Side-Chain Swaps at a Modelled Interface Between an Antibody Fv and a DUF3143 Domain

The target is a DUF3143 domain-containing protein from an unclassified Pseudanabaena, and the binder is an antibody Fv, made of VH and VL. Structures and outcomes alike are computed here; none is measured. Residues are numbered sequentially along each chain.

Target sequence: MHLPSSDTPLYNHPLPAIESWLQNQGCKQDKNNVSSWYVRRNGWEAEISMDIEEIRVRYINAIAGNKDIQRVFPYSLSRRDIEDAIFTGP

Starting design: VH: QVQLVQSGAEVKKPGASVKVSCKASGYTFTKYTHVWVRQAPGQGLEWMGDLFVSIGKAFYSENFKGRVTMTRDTSTSTVYMELSSLRSEDTAVYYCARIVLLYKYFSHWGQGTLVTVSS VL: DIQMTQSPSSLSASVGDRVTITCQASQDIYGDVSWYQQKPGKAPKLLIYYTDKLADGVPSRFSGSGSGQDYTLTISSLQPEDFATYYCLQHVFGTATFGQGTKLEIK

Predicted structure:
């Protein structure tokens, strides 16, 4: 899928382009919940949820005591900003 | 219950400006993008621009670039559209609506505000 | 900008008829199309979003289909309350374009 420029707000991407972007980042889509994506990186893992108003990220067991960190990003942010925020890790 | 309530009808002369308000209730105002759409008498719908309330930034149709300004007041949950240098062709009903960002549709609409431009 | 060509511009039909309204985009819009109903003096009302998803509270006689550049709204059995003007909308790449509308009138 051809992506708009990375300075483009995520809102201005077709939904297949956002899905292609997540796949290119190494995320796997949940077969039973198509809005839910999972990514494992070196030293961290996260669930990425595409909500109707925002992207929600849950970094799994990111705090001592097996606690998660949750962050939210509005679709009005550029793809670059969201990418940097999510994939840098917790 | 989601509601968008717009300001009342306006009569303006050519060359003037108009500012239409749209007060939101029943949802978390700052989480949603809002749109302005107009409709001239007997004509179709015309998109004017989107206002991203969360960041206070607007993206305008090229057809209105330079004449339209969209703003918000988060303390009153109100969005505004101001159209300057009015012409007779700007006579229309002006609607605000709330956008659902994931699927890019206009889920809830205000009742409309008639702006009449006449000499 | 992406043009949306809606057809027909007007249509006469009877209660119980099946009606099809089409929109053609000037380029691929990847299913980012929504359909609105508007009655005189009223704001538009959402019917269908993202090609074929039925909005809450909209009767199942309304359906949407399409892909690429070509999209269709179908009303399977017209009711008296369905006589209105219908608009398609694309909003893919930061600008939005309505079709010019289809006025559906009682025959």
């Amino acid at each position: 899928m051809h992506l708009p420029s990375s300075d483009t707000p995520l809102y201005n991407h077709p939904l297949p382009a956002i899905e292609s972007w997540l796949q290119n980042q190494g995320c796997k889509q949940d077969k039973n919940n198509v809005s839910s994506w999972y990514v494992r990186r070196n030293g961290w893992e996260a669930e990425i949820s595409m909500d109707i108003e925002e992207i929600r990220v849950r970094y799994i067991n990111a705090i001592a005591g097996n606690k998660d960190i949750q962050r939210v990003f509005p679709y009005s942010l550029s793809r670059r900003d969201i990418e940097d925020a999510i994939f840098t890790g917790p | 219950q989601v509601q968008l309530v717009q300001s009342g009808a306006e009569v303006k002369k050519p060359g003037a400006s108009v500012k239409v308000s749209c007060k939101a209730s029943g949802y978390t105002f700052t989480k949603y993008t809002h749109v302005w759409v107009r409709q001239a008498p007997g004509q179709g719908l015309e998109w004017m621009g989107d206002l991203f309330v969360s960041i206070g930034k607007a993206f305008y149709s090229e057809n209105f670039k330079g004449r339209v300004t969209m703003t918000r007041d988060t303390s009153t949950s109100t969005v505004y559209m101001e159209l300057s240098s009015l012409r007779s062709e700007d006579t229309a009903v002006y609607y605000c609506a709330r956008i659902v960002l994931l699927y890019k549709y206009f889920s809830h609409w205000g009742q409309g505000t008639l702006v009449t431009v006449s000499s | 900008d992406i043009q949306m060509t809606q057809s027909p511009s007007s249509l006469s039909a009877s209660v119980g008829d099946r009606v099809t309204i089409t929109c053609q985009a000037s380029q691929d819009i990847y299913g980012d199309v929504s359909w609105y109903q508007q009655k005189p003096g009223k704001a538009p009302k959402l019917l269908i979003y993202y090609t074929d998803k039925l909005a809450d509270g909209v009767p199942s006689r309304f359906s949407g289909s399409g892909s690429g550049q070509d999209y269709t709204l179908t009303i399977s059995s017209l009711q008296p309350e369905d006589f209105a003007t219908y608009y398609c909308l694309q909003h893919v790449f930061g600008t939005a374009t309505f079709g010019q509308g289809t006025k559906l009138e009682i025959k």

In the starting model, the Fv sits over two loop regions of the target, M1 to P16 and M50 to E54, and reaches the loop from P74 to L77. VH covers most of this surface. K31 forms a salt bridge with target E54, Y32 lies against E53, D50 hydrogen-bonds to Y11, and F52 packs on Y11 and S76. In CDR-H3, V100 meets I52, while L101 and L102 pack on the target and pair with I52 backbone to backbone; the K104 side chain hydrogen-bonds to the backbone of Y11 and H13. VL holds the proline-rich stretch: Y30 packs on M1, P14 and P16, Y50 on L15, and V92 and F93 on P14. H91 hydrogen-bonds to Y11, and the backbone of G94 does so to N12.

Trial 1 makes two VL swaps, Y30P and Y50F. Together they are expected to reduce affinity by a large margin, so the starting design stands. Y30 packs on target M1, P14 and P16, and Y50 on L15; after the swaps, neither position is placed reliably in the model. Proline is smaller than tyrosine and has no aromatic ring, which may leave the M1 and proline surface poorly covered. The shares of the two swaps cannot be separated.

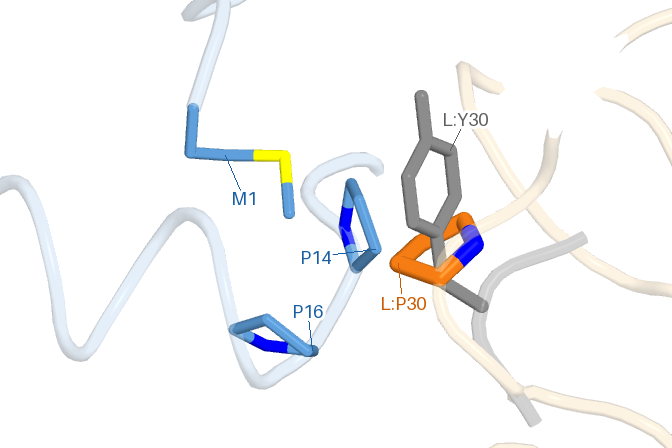
Close-up of VL Y30P with target residues M1, P14 and P16; the old side chain is gray, the new one orange and the target's residues blue. In every panel, a dashed line is a polar contact in that particular model; some don't hold up in repeat predictions, and the text doesn't count them.

Trial 2 tests VH L101P alone. The predicted effect is positive, and the swap is carried forward. L101 packs on target Y11 and Y75 and pairs with the I52 backbone. P101 loses that pairing but keeps both packing contacts and adds E53. Nearby, Y32 gains a hydrogen bond to E53, T33 packs on Y11 and F52 on P9. Perhaps these added contacts outweigh the lost backbone bond.

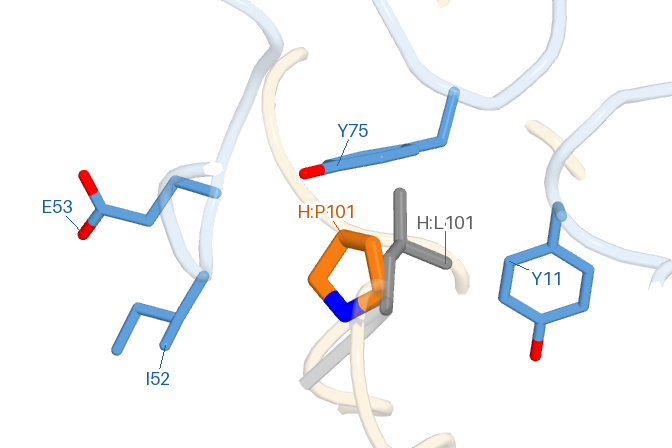
Close-up of VH L101P with target residues Y11, I52, E53 and Y75.

Trial 3 swaps VL H91 for tyrosine, H91Y. This is expected to reduce affinity, and the best design so far keeps its histidine. Both side chains pack on target Y11, so the direct contact survives. What disappears is the hydrogen bond from VH K104 to the backbone of H13. Tyrosine is bulkier than histidine and may disturb its surroundings, though the contacts do not prove it.

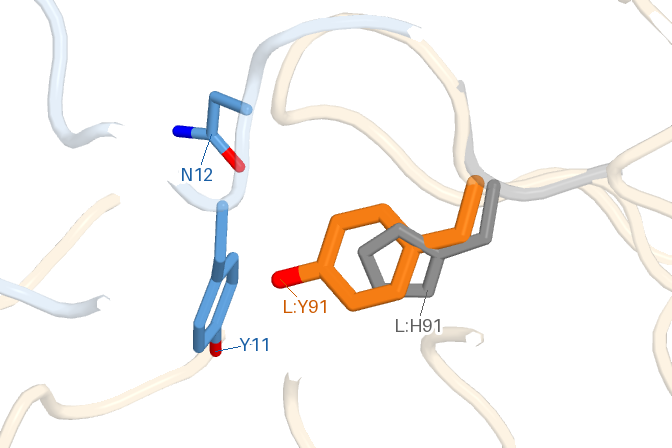
Close-up of VL H91Y with target residues Y11 and N12.

Trial 4 combines VH L102S with VL Y30M. The predicted effect is strongly negative, and neither swap is kept. L102 packs on target I52 and Y75 and pairs with the I52 backbone, while Y30 covers M1, P14 and P16. In the new model, neither replacement has a dependable position. Serine is small and polar, so it probably cannot replace leucine's greasy contact, but the methionine may share the blame.

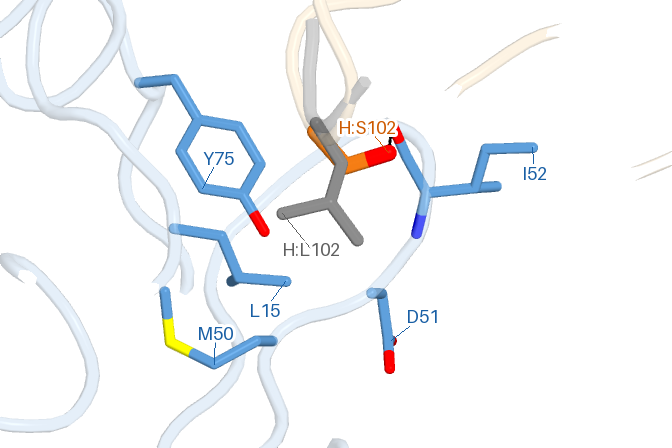
Close-up of VH L102S with target residues L15, M50, D51, I52 and Y75.

Trial 5 is a single swap, VH Y103R. Affinity is expected to fall sharply, and the tyrosine stays. Y103 packs on target L15, whereas the position of R103 cannot be trusted in the model. A charged arginine is likely a poor match for a greasy leucine, and here no second swap clouds the result.

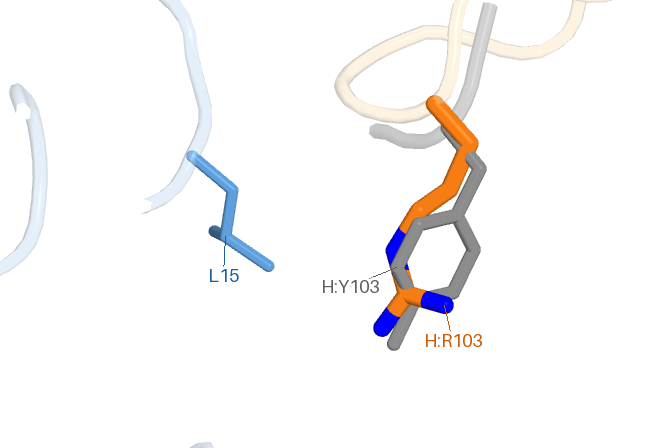
Close-up of VH Y103R with target residue L15.

Trial 6 introduces VH I55E and P101K. The pair is expected to enhance affinity and becomes the best design so far. I55 has only a slight contact with target S76; E55 hydrogen-bonds to it. K101 keeps the packing of P101 on Y11, E53 and Y75, and adds a salt bridge and a backbone hydrogen bond to E53. In exchange, K31 loses its salt bridge with E54, Y32 its hydrogen bond to E53, and T33 its packing on Y11. The new polar and charged contacts may more than repay these losses, but the gain belongs to the pair.

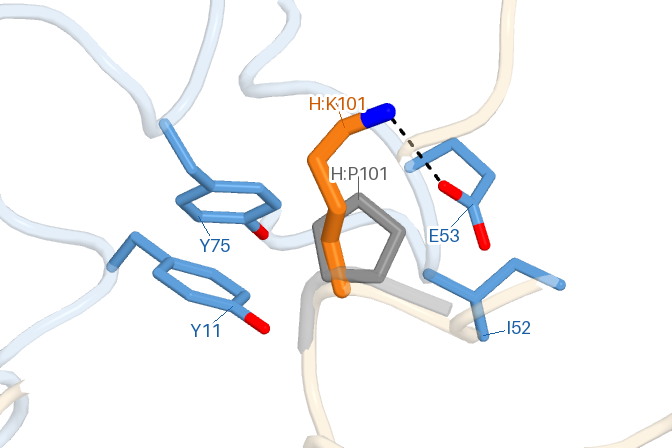
Close-up of VH P101K with target residues Y11, I52, E53 and Y75.

Trial 7 pairs two VL swaps, Y30H and F93S. The predicted effect is negative, and both are dropped. H30 still packs on target M1, P14 and P16. F93 packs on P14, but S93 has only faint contact with N12 and P14, and VH K31 no longer packs on E53. The loss of a large aromatic side chain beside a proline is a plausible cause, though the histidine is not cleared.

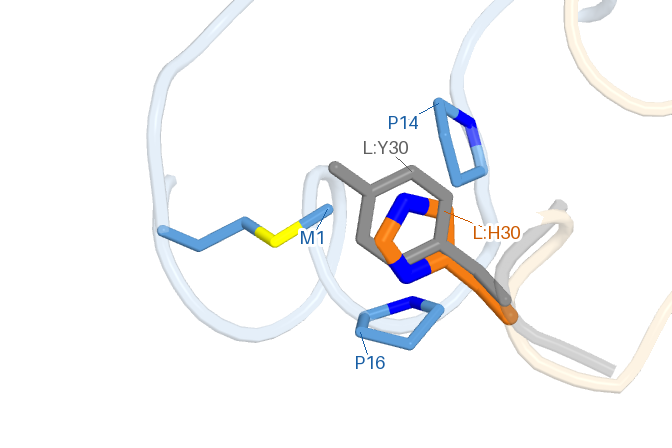
Close-up of VL Y30H with target residues M1, P14 and P16.

Trial 8 brings together VH D50A and E55Q. A large drop in affinity is predicted, so D50 and E55 remain. D50 hydrogen-bonds to target Y11, and A50 makes no lasting contact. Q55 keeps the hydrogen bond to S76 that E55 makes. Elsewhere, K31 regains its salt bridge with E54 but leaves E53, and V100 packs on I52. Alanine cannot form a side-chain hydrogen bond, which may explain part of the drop; the effect of Q55 is not isolated.

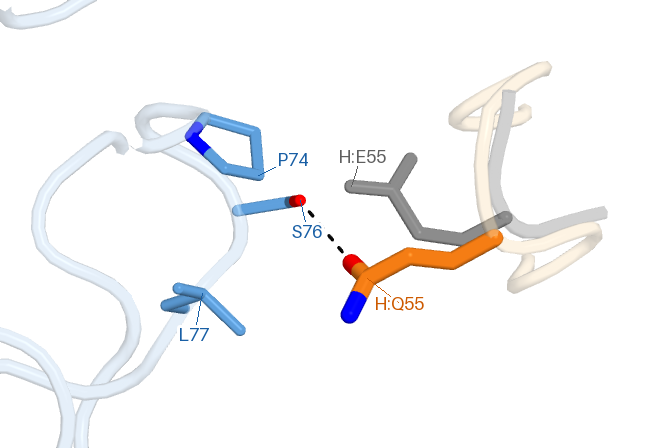
Close-up of VH E55Q with target residues P74, S76 and L77.

Trial 9 returns to VL with Y30M and V92I. The pair is expected to reduce affinity and is not kept. M30 holds target M1 and P14 but loses P16, while I92 still packs on P14 as V92 does. VH Y103 even gains contact with L15. Methionine lacks tyrosine's aromatic ring, which may weaken the grip on the prolines, but the contacts explain the result only in part.

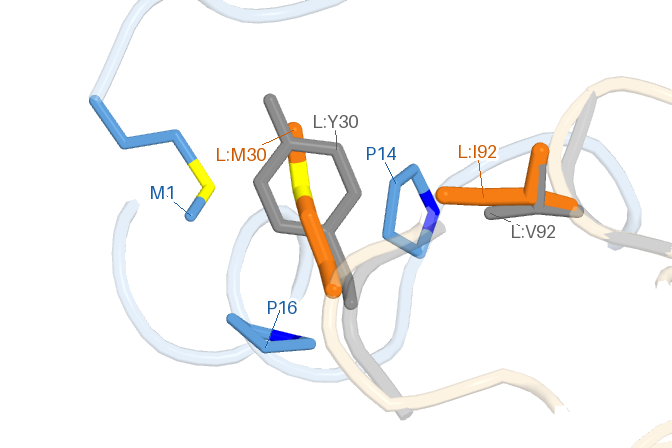
Close-up of VL Y30M and V92I with target residues M1, P14 and P16.

Trial 10 replaces two VH phenylalanines, F52S and F59L. The predicted effect is negative and large, and both phenylalanines stay. F52 packs on target Y11 and S76, and F59 on P9; neither replacement makes a stable contact. The D50 hydrogen bond to Y11 and the K101 salt bridge with E53 also go, as does K31's packing on E53, despite new contacts from V100 to I52 and L102 to M50. Losing two large aromatic side chains probably uncovers this surface.

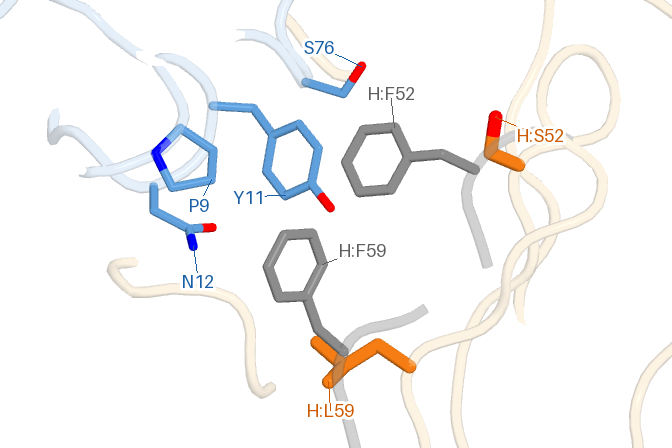
Close-up of VH F52S and F59L with target residues P9, Y11, N12 and S76.

Trial 11 joins VH Y32K to K101P, which restores the earlier proline. Affinity is expected to improve, and both swaps are carried forward. K32 packs on target E53 as Y32 does. P101 keeps its packing on Y11, E53 and Y75 but gives up K101's salt bridge and backbone hydrogen bond to E53. R98 now forms a salt bridge with E53, V100 packs on I52 and L102 on Y75, though K31 leaves E53. A positive lysine beside a negative glutamate is a sensible match, but the gain cannot be split between the swaps.

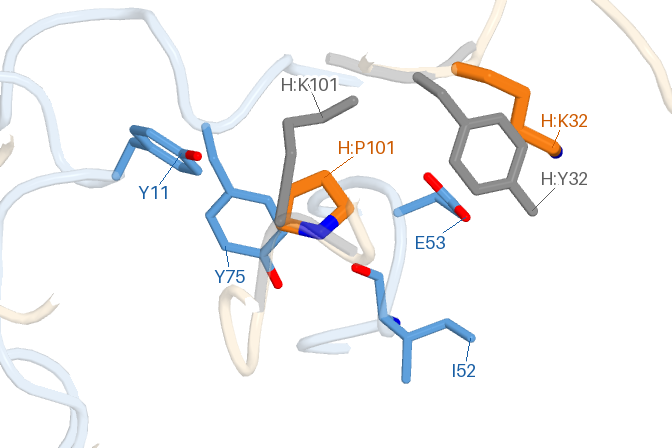
Close-up of VH K101P and Y32K with target residues Y11, I52, E53 and Y75.

Trial 12 sets VH F52I beside VL Y30L. Together they are expected to reduce affinity greatly, and the best design so far is unchanged. F52 packs on target Y11, Y75 and S76; I52 keeps only S76. L30 holds M1 and P14 but loses P16. The E55 hydrogen bond to S76 disappears too, while T33 gains packing on Y11. Both replacements are smaller and not aromatic, which may account for the lost coverage.

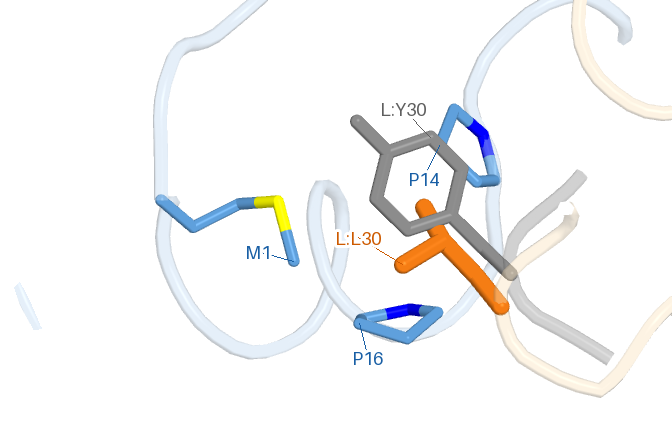
Close-up of VL Y30L with target residues M1, P14 and P16.

Trial 13 tries VH F52Y with F59L. The predicted effect is negative, and neither swap is adopted. Y52 keeps target Y11 and S76 but loses Y75. F59 packs on P9 and S76, whereas L59 only grazes N12. T33 gains packing on Y11, and S54 a hydrogen bond to S76, evidently without making up the difference. The smaller leucine may be the weak point, though the pair leaves this open.

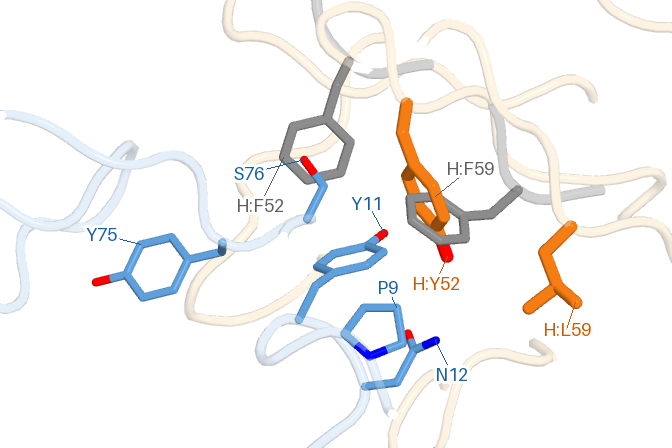
Close-up of VH F52Y and F59L with target residues P9, Y11, N12, Y75 and S76.

Trial 14 combines VH F52Y with Y103R. A severe loss of affinity is predicted, and both original residues are retained. Y52 packs on target Y11, P74 and S76, and its side chain hydrogen-bonds to the backbone of Y75. Y103 packs on I52, but R103 has just a weak contact with L15. L102 gains L15, while R98 loses its salt bridge with E53. Charged arginine again seems ill suited to a greasy surface, although the pair alone does not settle which swap does the harm.

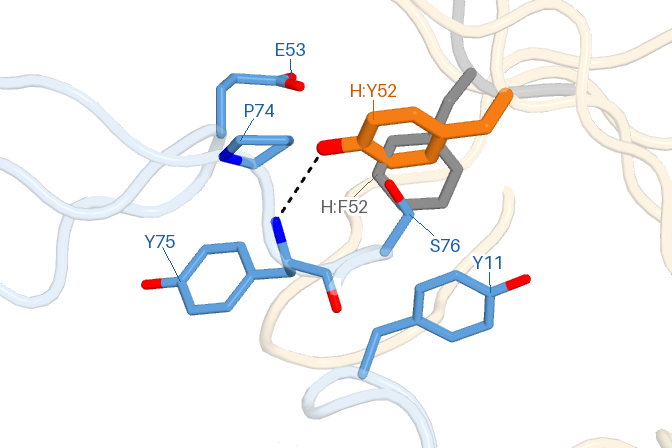
Close-up of VH F52Y with target residues Y11, E53, P74, Y75 and S76.

Trial 15 isolates position 52 with VH F52H. The swap is expected to reduce affinity, so phenylalanine stays. H52 still packs on target Y11 and S76 but loses Y75, and F59 no longer reaches P9. Histidine is aromatic but smaller and more polar than phenylalanine, which may make it a weaker packing partner here.

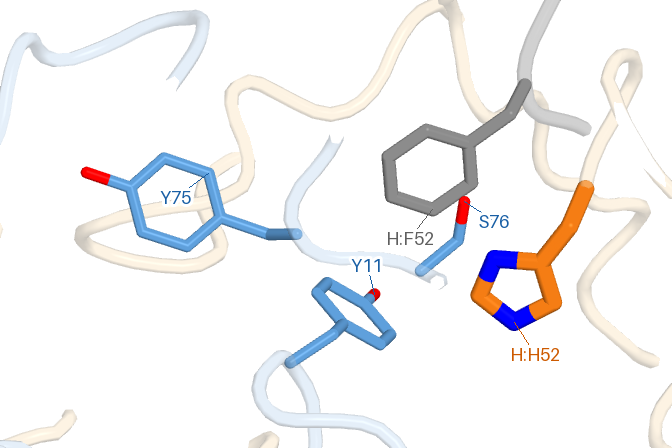
Close-up of VH F52H with target residues Y11, Y75 and S76.

Trial 16 pairs VH T33I with D50T. Predicted affinity is essentially unchanged, and the best design so far is kept. T33 has no lasting contact with the target, while I33 packs on Y11. D50 hydrogen-bonds to Y11 and packs on it, but T50 makes only a marginal contact. I99 also gains packing on Y11. The added greasy contact may offset the lost hydrogen bond.

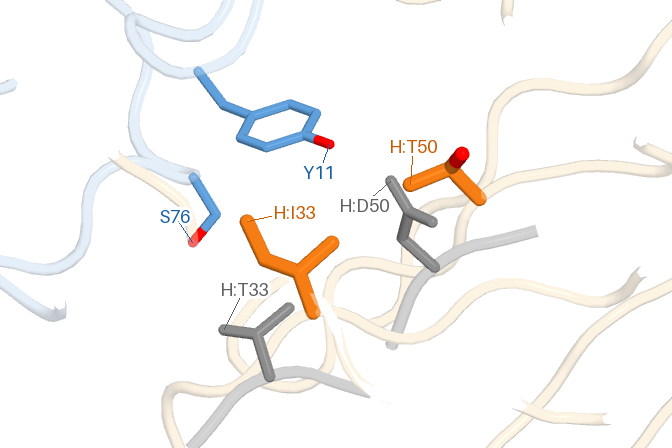
Close-up of VH D50T and T33I with target residues Y11 and S76.

The overall best is therefore the design from trial 11, which differs from the start by VH Y32K, I55E and L101P. Its predicted affinity is far better than that of the starting design, and its modelled interface carries moderate confidence.

Final design: VH: QVQLVQSGAEVKKPGASVKVSCKASGYTFTKKTHVWVRQAPGQGLEWMGDLFVSEGKAFYSENFKGRVTMTRDTSTSTVYMELSSLRSEDTAVYYCARIVPLYKYFSHWGQGTLVTVSS VL: DIQMTQSPSSLSASVGDRVTITCQASQDIYGDVSWYQQKPGKAPKLLIYYTDKLADGVPSRFSGSGSGQDYTLTISSLQPEDFATYYCLQHVFGTATFGQGTKLEIK

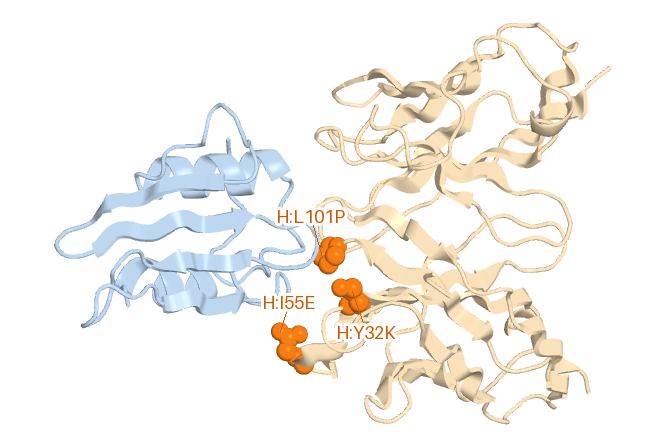
The whole final complex, with the target pale blue, the binder pale orange, and the side chains that differ from the start as orange spheres.

For this target, the predictions favor a VH that surrounds Y11 and meets the acidic E53 and E54 with positive charge. In the final model, K31 and R98 form salt bridges with E54 and E53, and K32 packs on E53. Position 101 favors proline over the original leucine; lysine also appears in an improved design, but only alongside I55E. Glutamate at 55 offers a hydrogen bond to S76, though its own share of the gain is unproven.

Position 52 favors phenylalanine: histidine alone is predicted to be worse, and serine, isoleucine and tyrosine all lose in company with other swaps. F59 looks worth keeping for P9 and S76, with the same doubt. Y103 should stay aromatic rather than become arginine, and L102 probably needs to stay greasy. K104 is never varied, but its bonds to the backbone of Y11 and H13 suggest leaving it alone. At D50, the evidence is mixed: alanine appears in a much weaker pair, threonine in a neutral one.

In VL, H91 is favored over tyrosine. Y30 appears to suit M1, P14 and P16, since proline, methionine, histidine and leucine all appear in weaker designs, though never alone. F93 is likewise a sensible side chain to keep against P14. The main things to avoid are small or polar replacements for the large greasy side chains, and arginine at VH 103.